Designing an antibody Fv against an XRE family transcriptional regulator from Conexibacter

Target sequence (its residues carry no prefix): MREPSPYLSAFARTLRRQRRKQDLSQEALADASGVSAKHIGEIERENKEPGITTALRLVDGLEEPLGEFFTRVEDRLRGG

Starting Fv (H: for heavy, L: for light, each chain numbered sequentially): VH: EVQLQESGPSLVKPSQTLSLTCSVTGDSRTGGSWSWIRKFPGNKLEYMGYIDYKDETYYHPSLKSRISITRDTSKNQHYLQLSSVTTEDTATYYCANRRTRYWGEGTLVTVSA VL: DIVLTQSPATLSVTPGDSVSLSCRASQSVLLFLHWYQQKSHESPRLLIKYVTILNSGIPSRFSGSGSGTDFTLSINSVETEDFGMYFCQQRLGYNSTFGGGTKLEIK

The two are predicted to dock like this:
Amino acid sequence: MREPSPYLSAFARTLRRQRRKQDLSQEALADASGVSAKHIGEIERENKEPGITTALRLVDGLEEPLGEFFTRVEDRLRGG
Amino acid sequence: EVQLQESGPSLVKPSQTLSLTCSVTGDSRTGGSWSWIRKFPGNKLEYMGYIDYKDETYYHPSLKSRISITRDTSKNQHYLQLSSVTTEDTATYYCANRRTRYWGEGTLVTVSA
Amino acid sequence: DIVLTQSPATLSVTPGDSVSLSCRASQSVLLFLHWYQQKSHESPRLLIKYVTILNSGIPSRFSGSGSGTDFTLSINSVETEDFGMYFCQQRLGYNSTFGGGTKLEIK
């Protein structure tokens, strides 16, 4: 895919929003999730699509319930 | 570096309320979710509950009627209250962040007549 | 609640031995399984997060494996500083539980 999929875009923007809402640096999320800060940055810039395991660790690192996080992703996909 | 320190009484009488304070120092941008854990005689650990960055709480079901976790972000403190204690609540009490990456030193609280 | 059962309760070893500590969950915890060490008079220290990921500063002789309900902490060539209690922890959902611990002691 030459452009980020709408699914990557929705995930990445939700991730960045929830991380920043908690005043959590990318380095702190890396420590909590076991995903490198470089990889988090690439995901948030919509340059890399995370695998499912990486995505689950990131959401767990935010201390956000998986269902609530992905409800936000779905909302963003639908405009809302 | 994040450091956590528990403070409060070391001896509490049965039926009283156990009150502990956790003071957090250091700048790590680790979020605002905090927890309490206790270690019983015999080395059994119990995750008592947490308060998250939205001031929403979760408590271990066995403690739900007796426990309160609160926080004061302006003081960088969070608090545990455990009411109606019995000798079975004797334990070392630790404060920690929710993900239990950072732990306080622990404080022994003995419940005894 | 998800019950974590650790075995053995006590493991006596000579420095240089390689050992494995077991943690079994009463239901799947997916990858949300972590390991802690607690030495006498110290707070617990995070060793391994998400089953296999070594926490920063932890020696490479520690490793983790498993999935679902069965998990193992391995120590390759135990050193005298490794003596202490080892706990597994699950953080699936809102509640967290710890295993009962394994005491690693010097024979």
């Amino acid at each position: 895919m030459r452009e980020p999929s709408p699914y990557l875009s929705a995930f990445a923007r939700t991730l960045r929003r929830q991380r920043r809402k908690q005043d959590l640096s990318q380095e702190a999320l890396a420590d909590a999730s076991g995903v490198s800060a470089k990889h988090i940055g690439e995901i948030e810039r919509e340059n890399k699509e995370p695998g499912i395991t990486t995505a689950l660790r990131l959401v767990d690192g935010l201390e956000e319930p998986l269902g609530e996080f992905f409800t936000r992703v779905e909302d963003r996909l639908r405009g809302g | 570096e994040v450091q956590l320190q528990e403070s409060g009484p070391s001896l509490v009488k049965p039926s009283q309320t156990l009150s502990l304070t956790c003071s957090v120092t250091g700048d790590s941008r680790t979020g605002g979710s905090w927890s309490w854990i206790r270690k019983f005689p015999g080395n059994k650990l119990e995750y008592m509950g947490y308060i998250d960055y939205k001031d929403e709480t979760y408590y271990h079901p066995s403690l739900k009627s007796r426990i309160s976790i609160t926080r004061d972000t302006s003081k960088n403190q969070h608090y545990l209250q455990l009411s109606s204690v019995t000798t079975e609540d004797t334990a070392t009490y630790y404060c920690a962040n929710r993900r239990t990456r950072y732990w306080g030193e622990g404080t022994l609280v003995t419940v005894s007549a | 609640d998800i019950v974590l059962t650790q075995s053995p309760a006590t493991l006596s070893v000579t420095p240089g031995d390689s050992v494995s500590l077991s943690c079994r969950a009463s239901q799947s915890v997916l990858l949300f399984l972590h390991w802690y060490q607690q030495k006498s008079h110290e707070s617990p220290r995070l060793l391994i997060k998400y089953v296999t990921i070594l926490n920063s500063g932890i020696p490479s002789r520690f490793s983790g494996s498993g999935s679902g309900t069965d998990f193992t902490l391995s120590i390759n060539s135990v050193e005298t500083e490794d003596f202490g209690m080892y706990f597994c922890q699950q953080r699936l959902g809102y509640n967290s539980t710890f295993g009962g611990g394994t005491k690693l002691e010097i024979k």

None of these binders has been made or tested, and all structures and binding effects are predictions.

1. Problem: What does L:I53→H, in CDR-L2, do to the starting design? Solution: The swap is predicted to diminish binding sharply. L:I53 rests against target G34 and R57, whereas the histidine variant cannot be placed reliably on the target. Glycine has no side chain, and arginine has a long hydrocarbon stem, so a compact, nonpolar neighbor probably suits this surface better than a polar ring. The starting design stays in place.

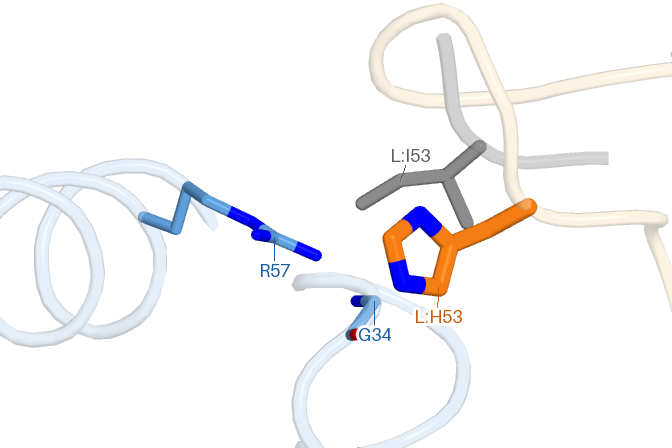
L:I53→H beside G34 and R57, with the old side chain in gray, the new one in orange and target residues in blue. Here and below, any dashes link polar atoms that lie close in one sampled model; the text counts only contacts that most of the models share.

2. Problem: How do L:L31→I and L:F32→Y fare together in CDR-L1? Solution: The pair outperforms the starting design in silico. L:L31 only grazes T53 and R57, and isoleucine extends that light touch to L56. At L:32, both rings lie against D60, though tyrosine brings a hydroxyl that may be more comfortable near an acid. The contacts change little, and this trial cannot divide the credit between the swaps. Both are carried forward in the best design so far.

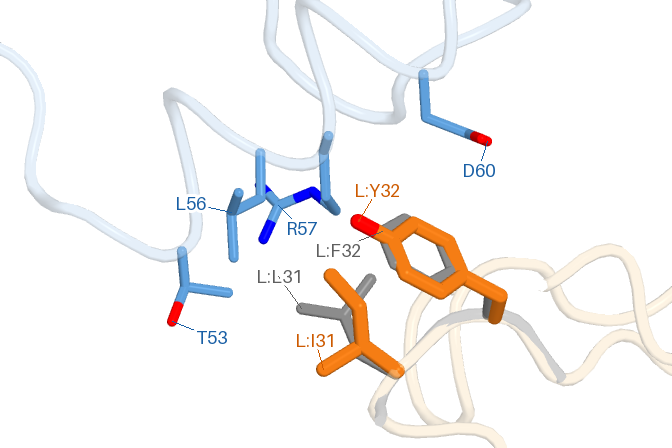
L:L31→I and L:F32→Y, shown with target T53, L56, R57 and D60.

3. Problem: What happens with L:I31→F, an aromatic ring in the same loop? Solution: This design ranks higher. Where isoleucine merely brushes T53, L56 and R57, phenylalanine settles firmly against L56 and R57. The larger, flat side chain seems to bridge the gap to this target helix, covering a hydrophobic leucine and lying along the arginine. L:F31 joins the best design so far.

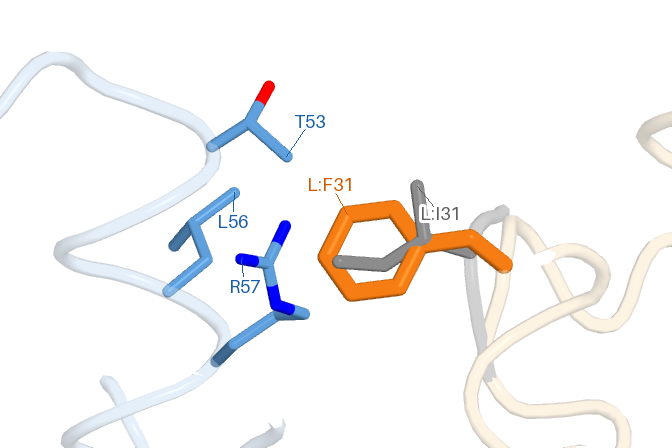
L:I31→F, shown with target T53, L56 and R57.

4. Problem: What is the effect of H:W34→L in CDR-H1? Solution: The swap is computed to be favorable, and it is kept. Neither tryptophan nor leucine makes lasting contact with the target, but the interface shifts elsewhere. H:R99 gives up its salt bridge and backbone hydrogen bond with D60. It now packs against L24 and hydrogen bonds to Q22 and the backbone of G61. Meanwhile, H:R29 stops packing against D23. A smaller residue at H:34 may let the heavy-chain loops settle differently, which would make the benefit indirect.

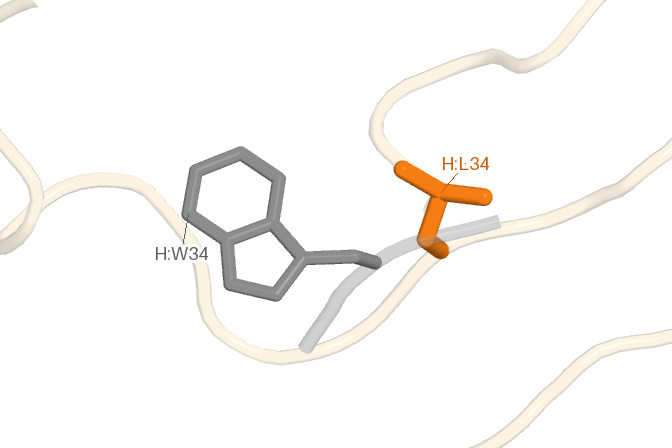
H:W34→L, with no target residue near enough to be drawn.

5. Problem: How does CDR-H3 respond to H:R101→Y? Solution: The change is predicted to be neutral. Arginine hydrogen bonds to the backbone of target A32, and tyrosine keeps such a bond while also leaning on that alanine. The positive charge therefore looks dispensable here, and the added packing brings no evident gain. The best design so far retains H:R101.

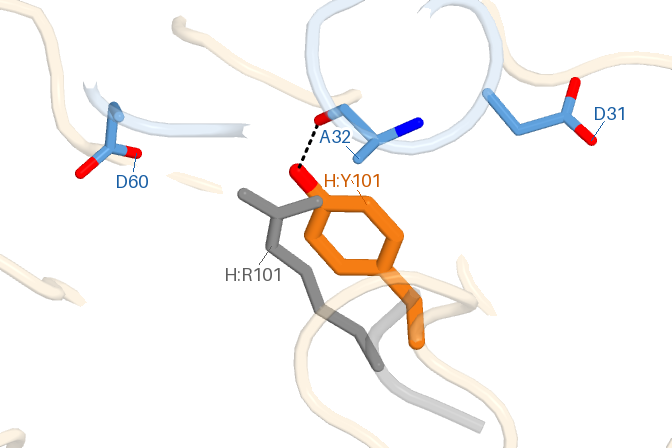
H:R101→Y, shown with target D31, A32 and D60.

6. Problem: What comes of combining H:D52→T in CDR-H2 with H:R98→N in CDR-H3? Solution: The variant ranks about level with the best design so far. H:D52 lies at the fringe of target E63, and threonine loses that faint contact. H:R98 packs against E63, which the shorter asparagine only skims. Removing an acid near E63 might offset the loss of a positive neighbor, or both swaps might simply matter little. Neither is adopted.

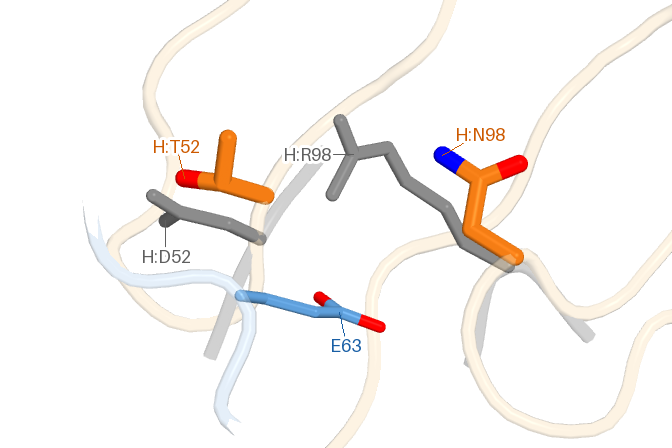
H:D52→T and H:R98→N, shown with target E63.

7. Problem: What if L:Y32→F restores the original residue at this CDR-L1 position? Solution: The reversal underperforms in silico. Both rings pack against D60, and the variant even gains a salt bridge from L:R91 to D60, so the contacts do not explain the drop. Still, this trial isolates the tyrosine hydroxyl and suggests that it helps in the current design, perhaps by giving the acid more polar surroundings. L:Y32 stays.

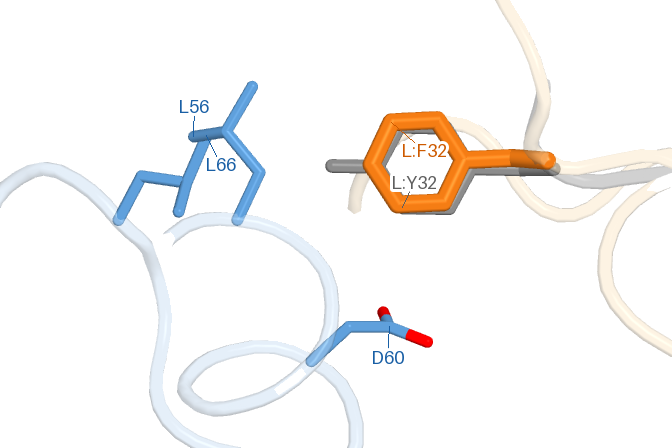
L:Y32→F, shown with target L56, D60 and L66.

8. Problem: What does L:Y50→L do in CDR-L2? Solution: It is predicted to be strongly deleterious. L:Y50 packs against S33, R57 and D60, and also hydrogen bonds to D60. With leucine, the prediction yields no trustworthy arrangement of the complex. Leucine has neither the broad ring nor the hydroxyl, so either loss could be responsible. The tyrosine is retained.

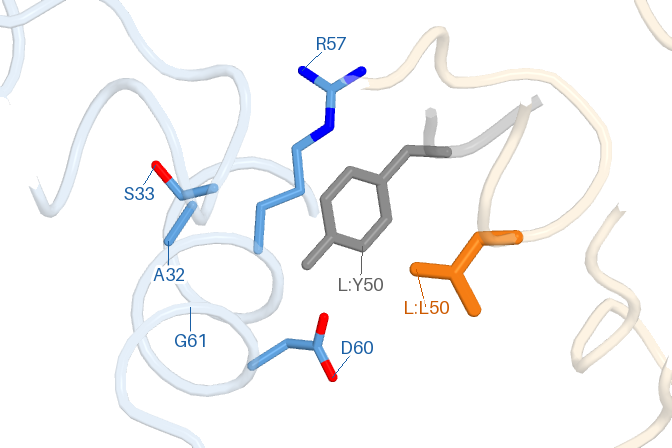
L:Y50→L, shown with target A32, S33, R57, D60 and G61.

9. Problem: How does H:T100→R, an added positive charge in CDR-H3, play out? Solution: The ranking is essentially unchanged. Threonine hardly reaches target D31, while arginine packs against it and forms a salt bridge. Exposed charges are already well solvated by water, and pinning down a flexible arginine has a cost, so the new pairing may only break even. The best design so far keeps H:T100.

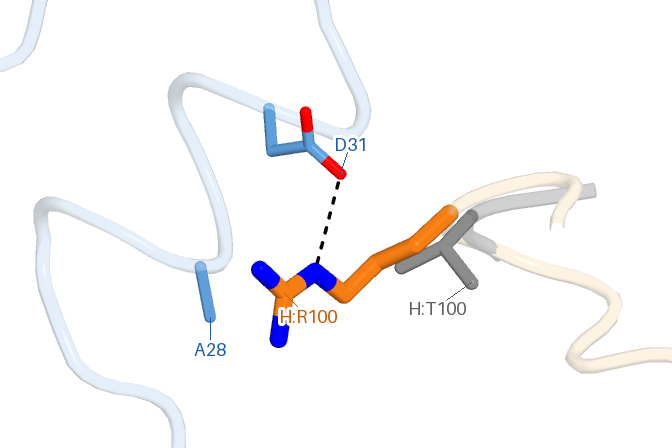
H:T100→R, shown with target A28 and D31.

10. Problem: What follows from L:F31→T, a small polar residue in CDR-L1? Solution: The design ranks far lower. In the best design so far, L:F31 lies across T53, L56 and R57, but with threonine it is unclear how the Fv would sit at all. Threonine is probably too short and polar to cover this patch, which agrees with the earlier gain on moving from isoleucine to phenylalanine. The swap is dropped.

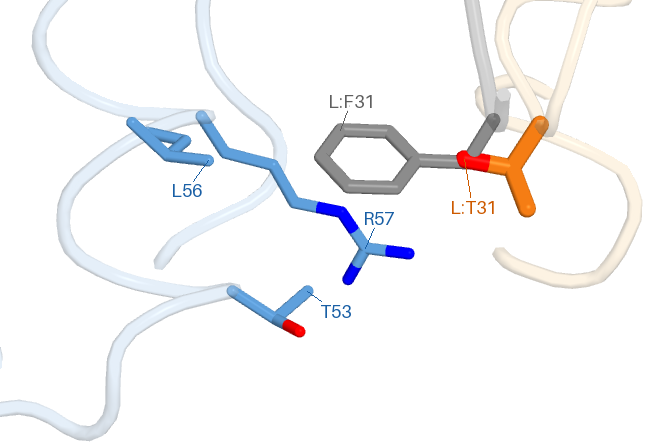
L:F31→T, shown with target T53, L56 and R57.

11. Problem: How does the larger aromatic of L:Y50→W fare? Solution: The swap is computed to be highly unfavorable. The tyrosine's fit against S33, R57 and D60 gives way to an uncertain placement of the whole binder. Tryptophan can donate a hydrogen bond, but from a different point on a bulkier ring system, so it may be unable to serve D60 in the same way. L:Y50 remains.

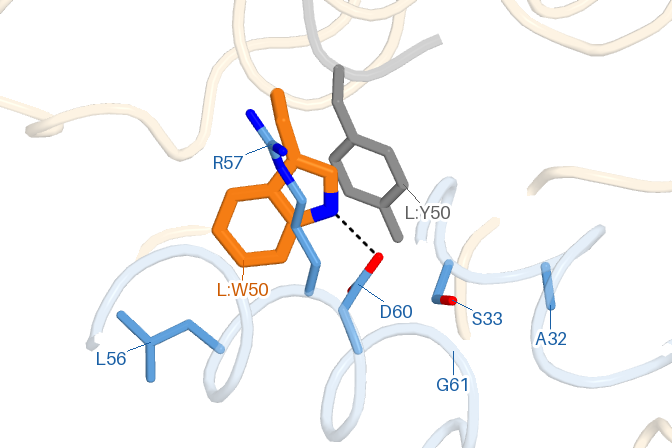
L:Y50→W, shown with target A32, S33, L56, R57, D60 and G61.

12. Problem: What happens when H:T30→W in CDR-H1 is paired with L:I53→R in CDR-L2? Solution: Together they are predicted to diminish binding greatly. Beforehand, H:T30 rests on A28 and L:I53 on G34 and R57. Afterward, no dependable binding mode emerges. Tryptophan could crowd A28, and arginine would bring a like charge toward R57, but the blame cannot be assigned to either alone. Both swaps are discarded.

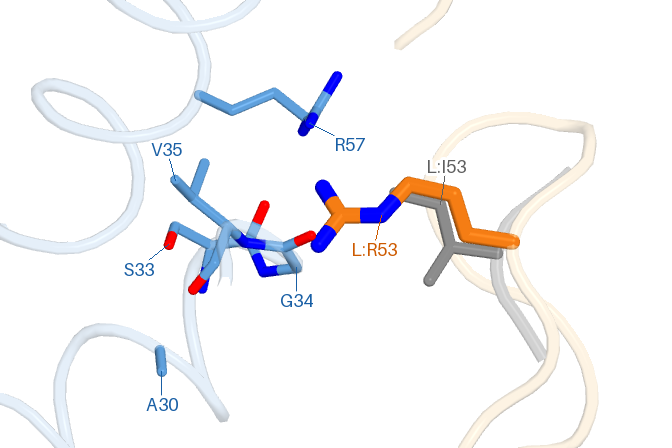
L:I53→R, with the variant laid onto the earlier design's pose, shown with target A30, S33, G34, V35 and R57.

13. Problem: What is the effect of L:R91→Y in CDR-L3? Solution: This variant underperforms by a wide margin in silico. L:R91 has only a glancing contact with D60, and tyrosine has no persistent contact with the target. So small a change in contacts does not account for so large a fall. The arginine may supply useful positive charge near D60 or support neighboring loops. It stays in the design.

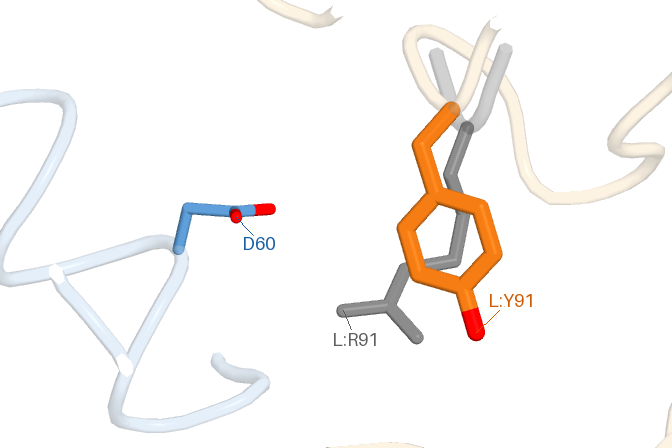
L:R91→Y, shown with target D60.

14. Problem: What does removing a hydroxyl through L:Y50→F do? Solution: The design ranks much lower. Phenylalanine keeps the kind of ring that packs against S33, R57 and D60, yet the modelled complex is no longer credible. It cannot hydrogen bond to D60, and that bond is the likely missing piece. Taken with leucine and tryptophan, this suggests that L:50 needs a donor in just the position tyrosine provides, so tyrosine is kept.

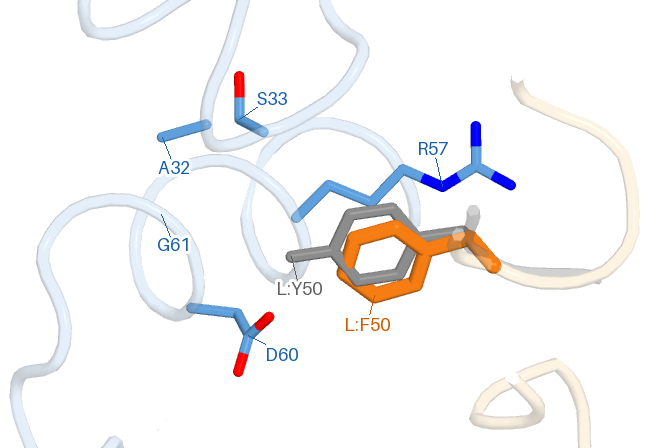
L:Y50→F, shown with target A32, S33, R57, D60 and G61.

15. Problem: Where does L:F31→W take the design? Solution: The swap is predicted to be severely deleterious. Phenylalanine fits against T53, L56 and R57, whereas the tryptophan variant finds no convincing position on the target. The site appears to have a size window: leucine and isoleucine barely reach, threonine offers too little, and tryptophan is probably too bulky. L:F31 holds its place.

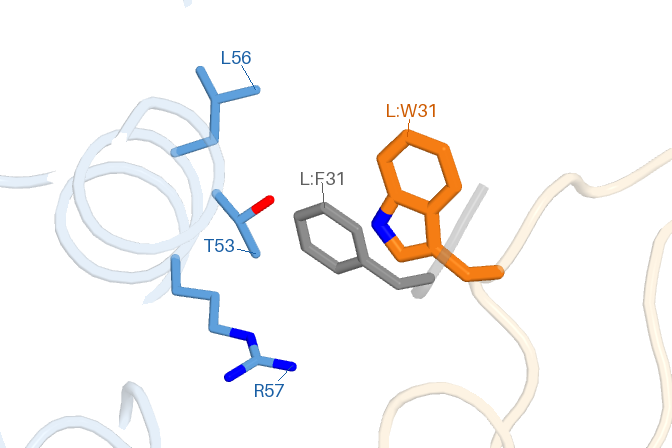
L:F31→W, shown with target T53, L56 and R57.

16. Problem: What results from L:Y32→G in CDR-L1? Solution: It is computed to be very unfavorable. Glycine removes the ring that lies against D60, and the binder's placement becomes unreliable. It may also loosen the loop that presents L:F31. Since phenylalanine here causes a milder drop, the ring seems to do the main work, with the hydroxyl adding to it. The best design so far keeps L:Y32.

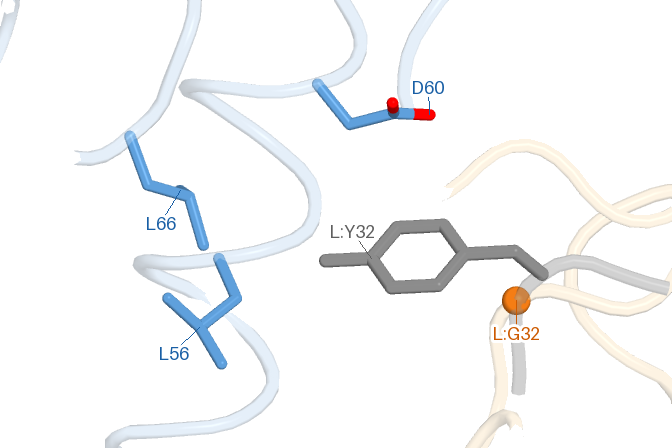
L:Y32→G, shown with target L56, D60 and L66.

17. Problem: How does H:Y53→N fare in CDR-H2? Solution: The variant ranks far below the best design so far. Tyrosine packs against target Q22, while asparagine only just reaches it. Asparagine could in principle hydrogen bond to a glutamine, but the reach and broad face of the ring appear to matter more. H:Y53 is retained.

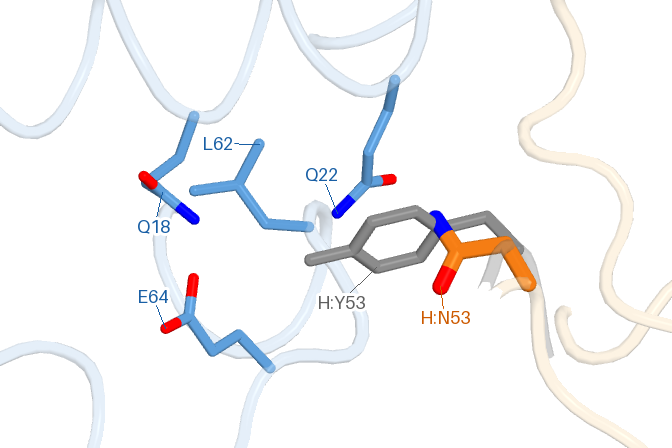
H:Y53→N, shown with target Q18, Q22, L62 and E64.

The overall best design comes from trial 4 and carries L:L31→F, L:F32→Y and H:W34→L. It ranks far higher than the starting design, and its interface is predicted with confidence.

Final sequence: VH: EVQLQESGPSLVKPSQTLSLTCSVTGDSRTGGSLSWIRKFPGNKLEYMGYIDYKDETYYHPSLKSRISITRDTSKNQHYLQLSSVTTEDTATYYCANRRTRYWGEGTLVTVSA VL: DIVLTQSPATLSVTPGDSVSLSCRASQSVLFYLHWYQQKSHESPRLLIKYVTILNSGIPSRFSGSGSGTDFTLSINSVETEDFGMYFCQQRLGYNSTFGGGTKLEIK

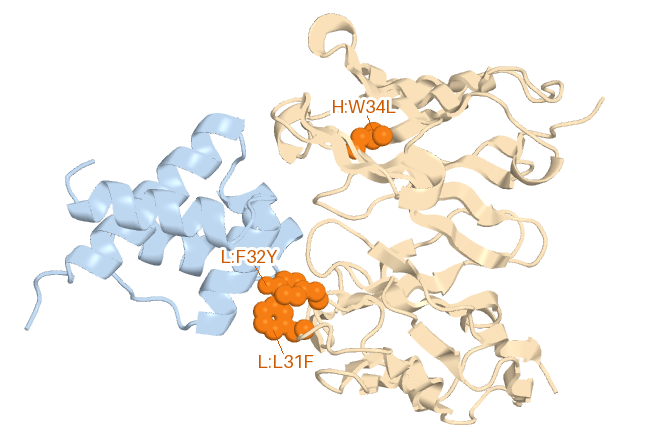
The final complex, with the target in pale blue, the binder in pale orange and side chains that differ from the start as orange spheres.

What does this target want from a binder? The predictions favor closely fitted light-chain aromatics along the helix bearing T53, L56, R57 and D60. That means phenylalanine at L:31, tyrosine at L:32, and tyrosine at L:50 with its hydroxyl bonded to D60. They also favor nonpolar isoleucine at L:53 against G34 and R57, and arginine at L:91 near D60. L:K49 pairs with D31 in the model, although no trial varies it.

On the heavy chain, the predictions favor the ring of H:Y53 against Q22, and leucine over tryptophan at H:34. That swap accompanies a shift of H:R99, itself never varied, which ends up engaging Q22, L24, A32, G61 and E63. H:100 and H:101 look more tolerant, and an extra salt bridge or extra packing there brings no predicted gain.

The predictions argue against shrinking any of the key aromatics, enlarging L:31 or L:50 to tryptophan, removing either light-chain tyrosine hydroxyl near D60, or placing histidine at L:53.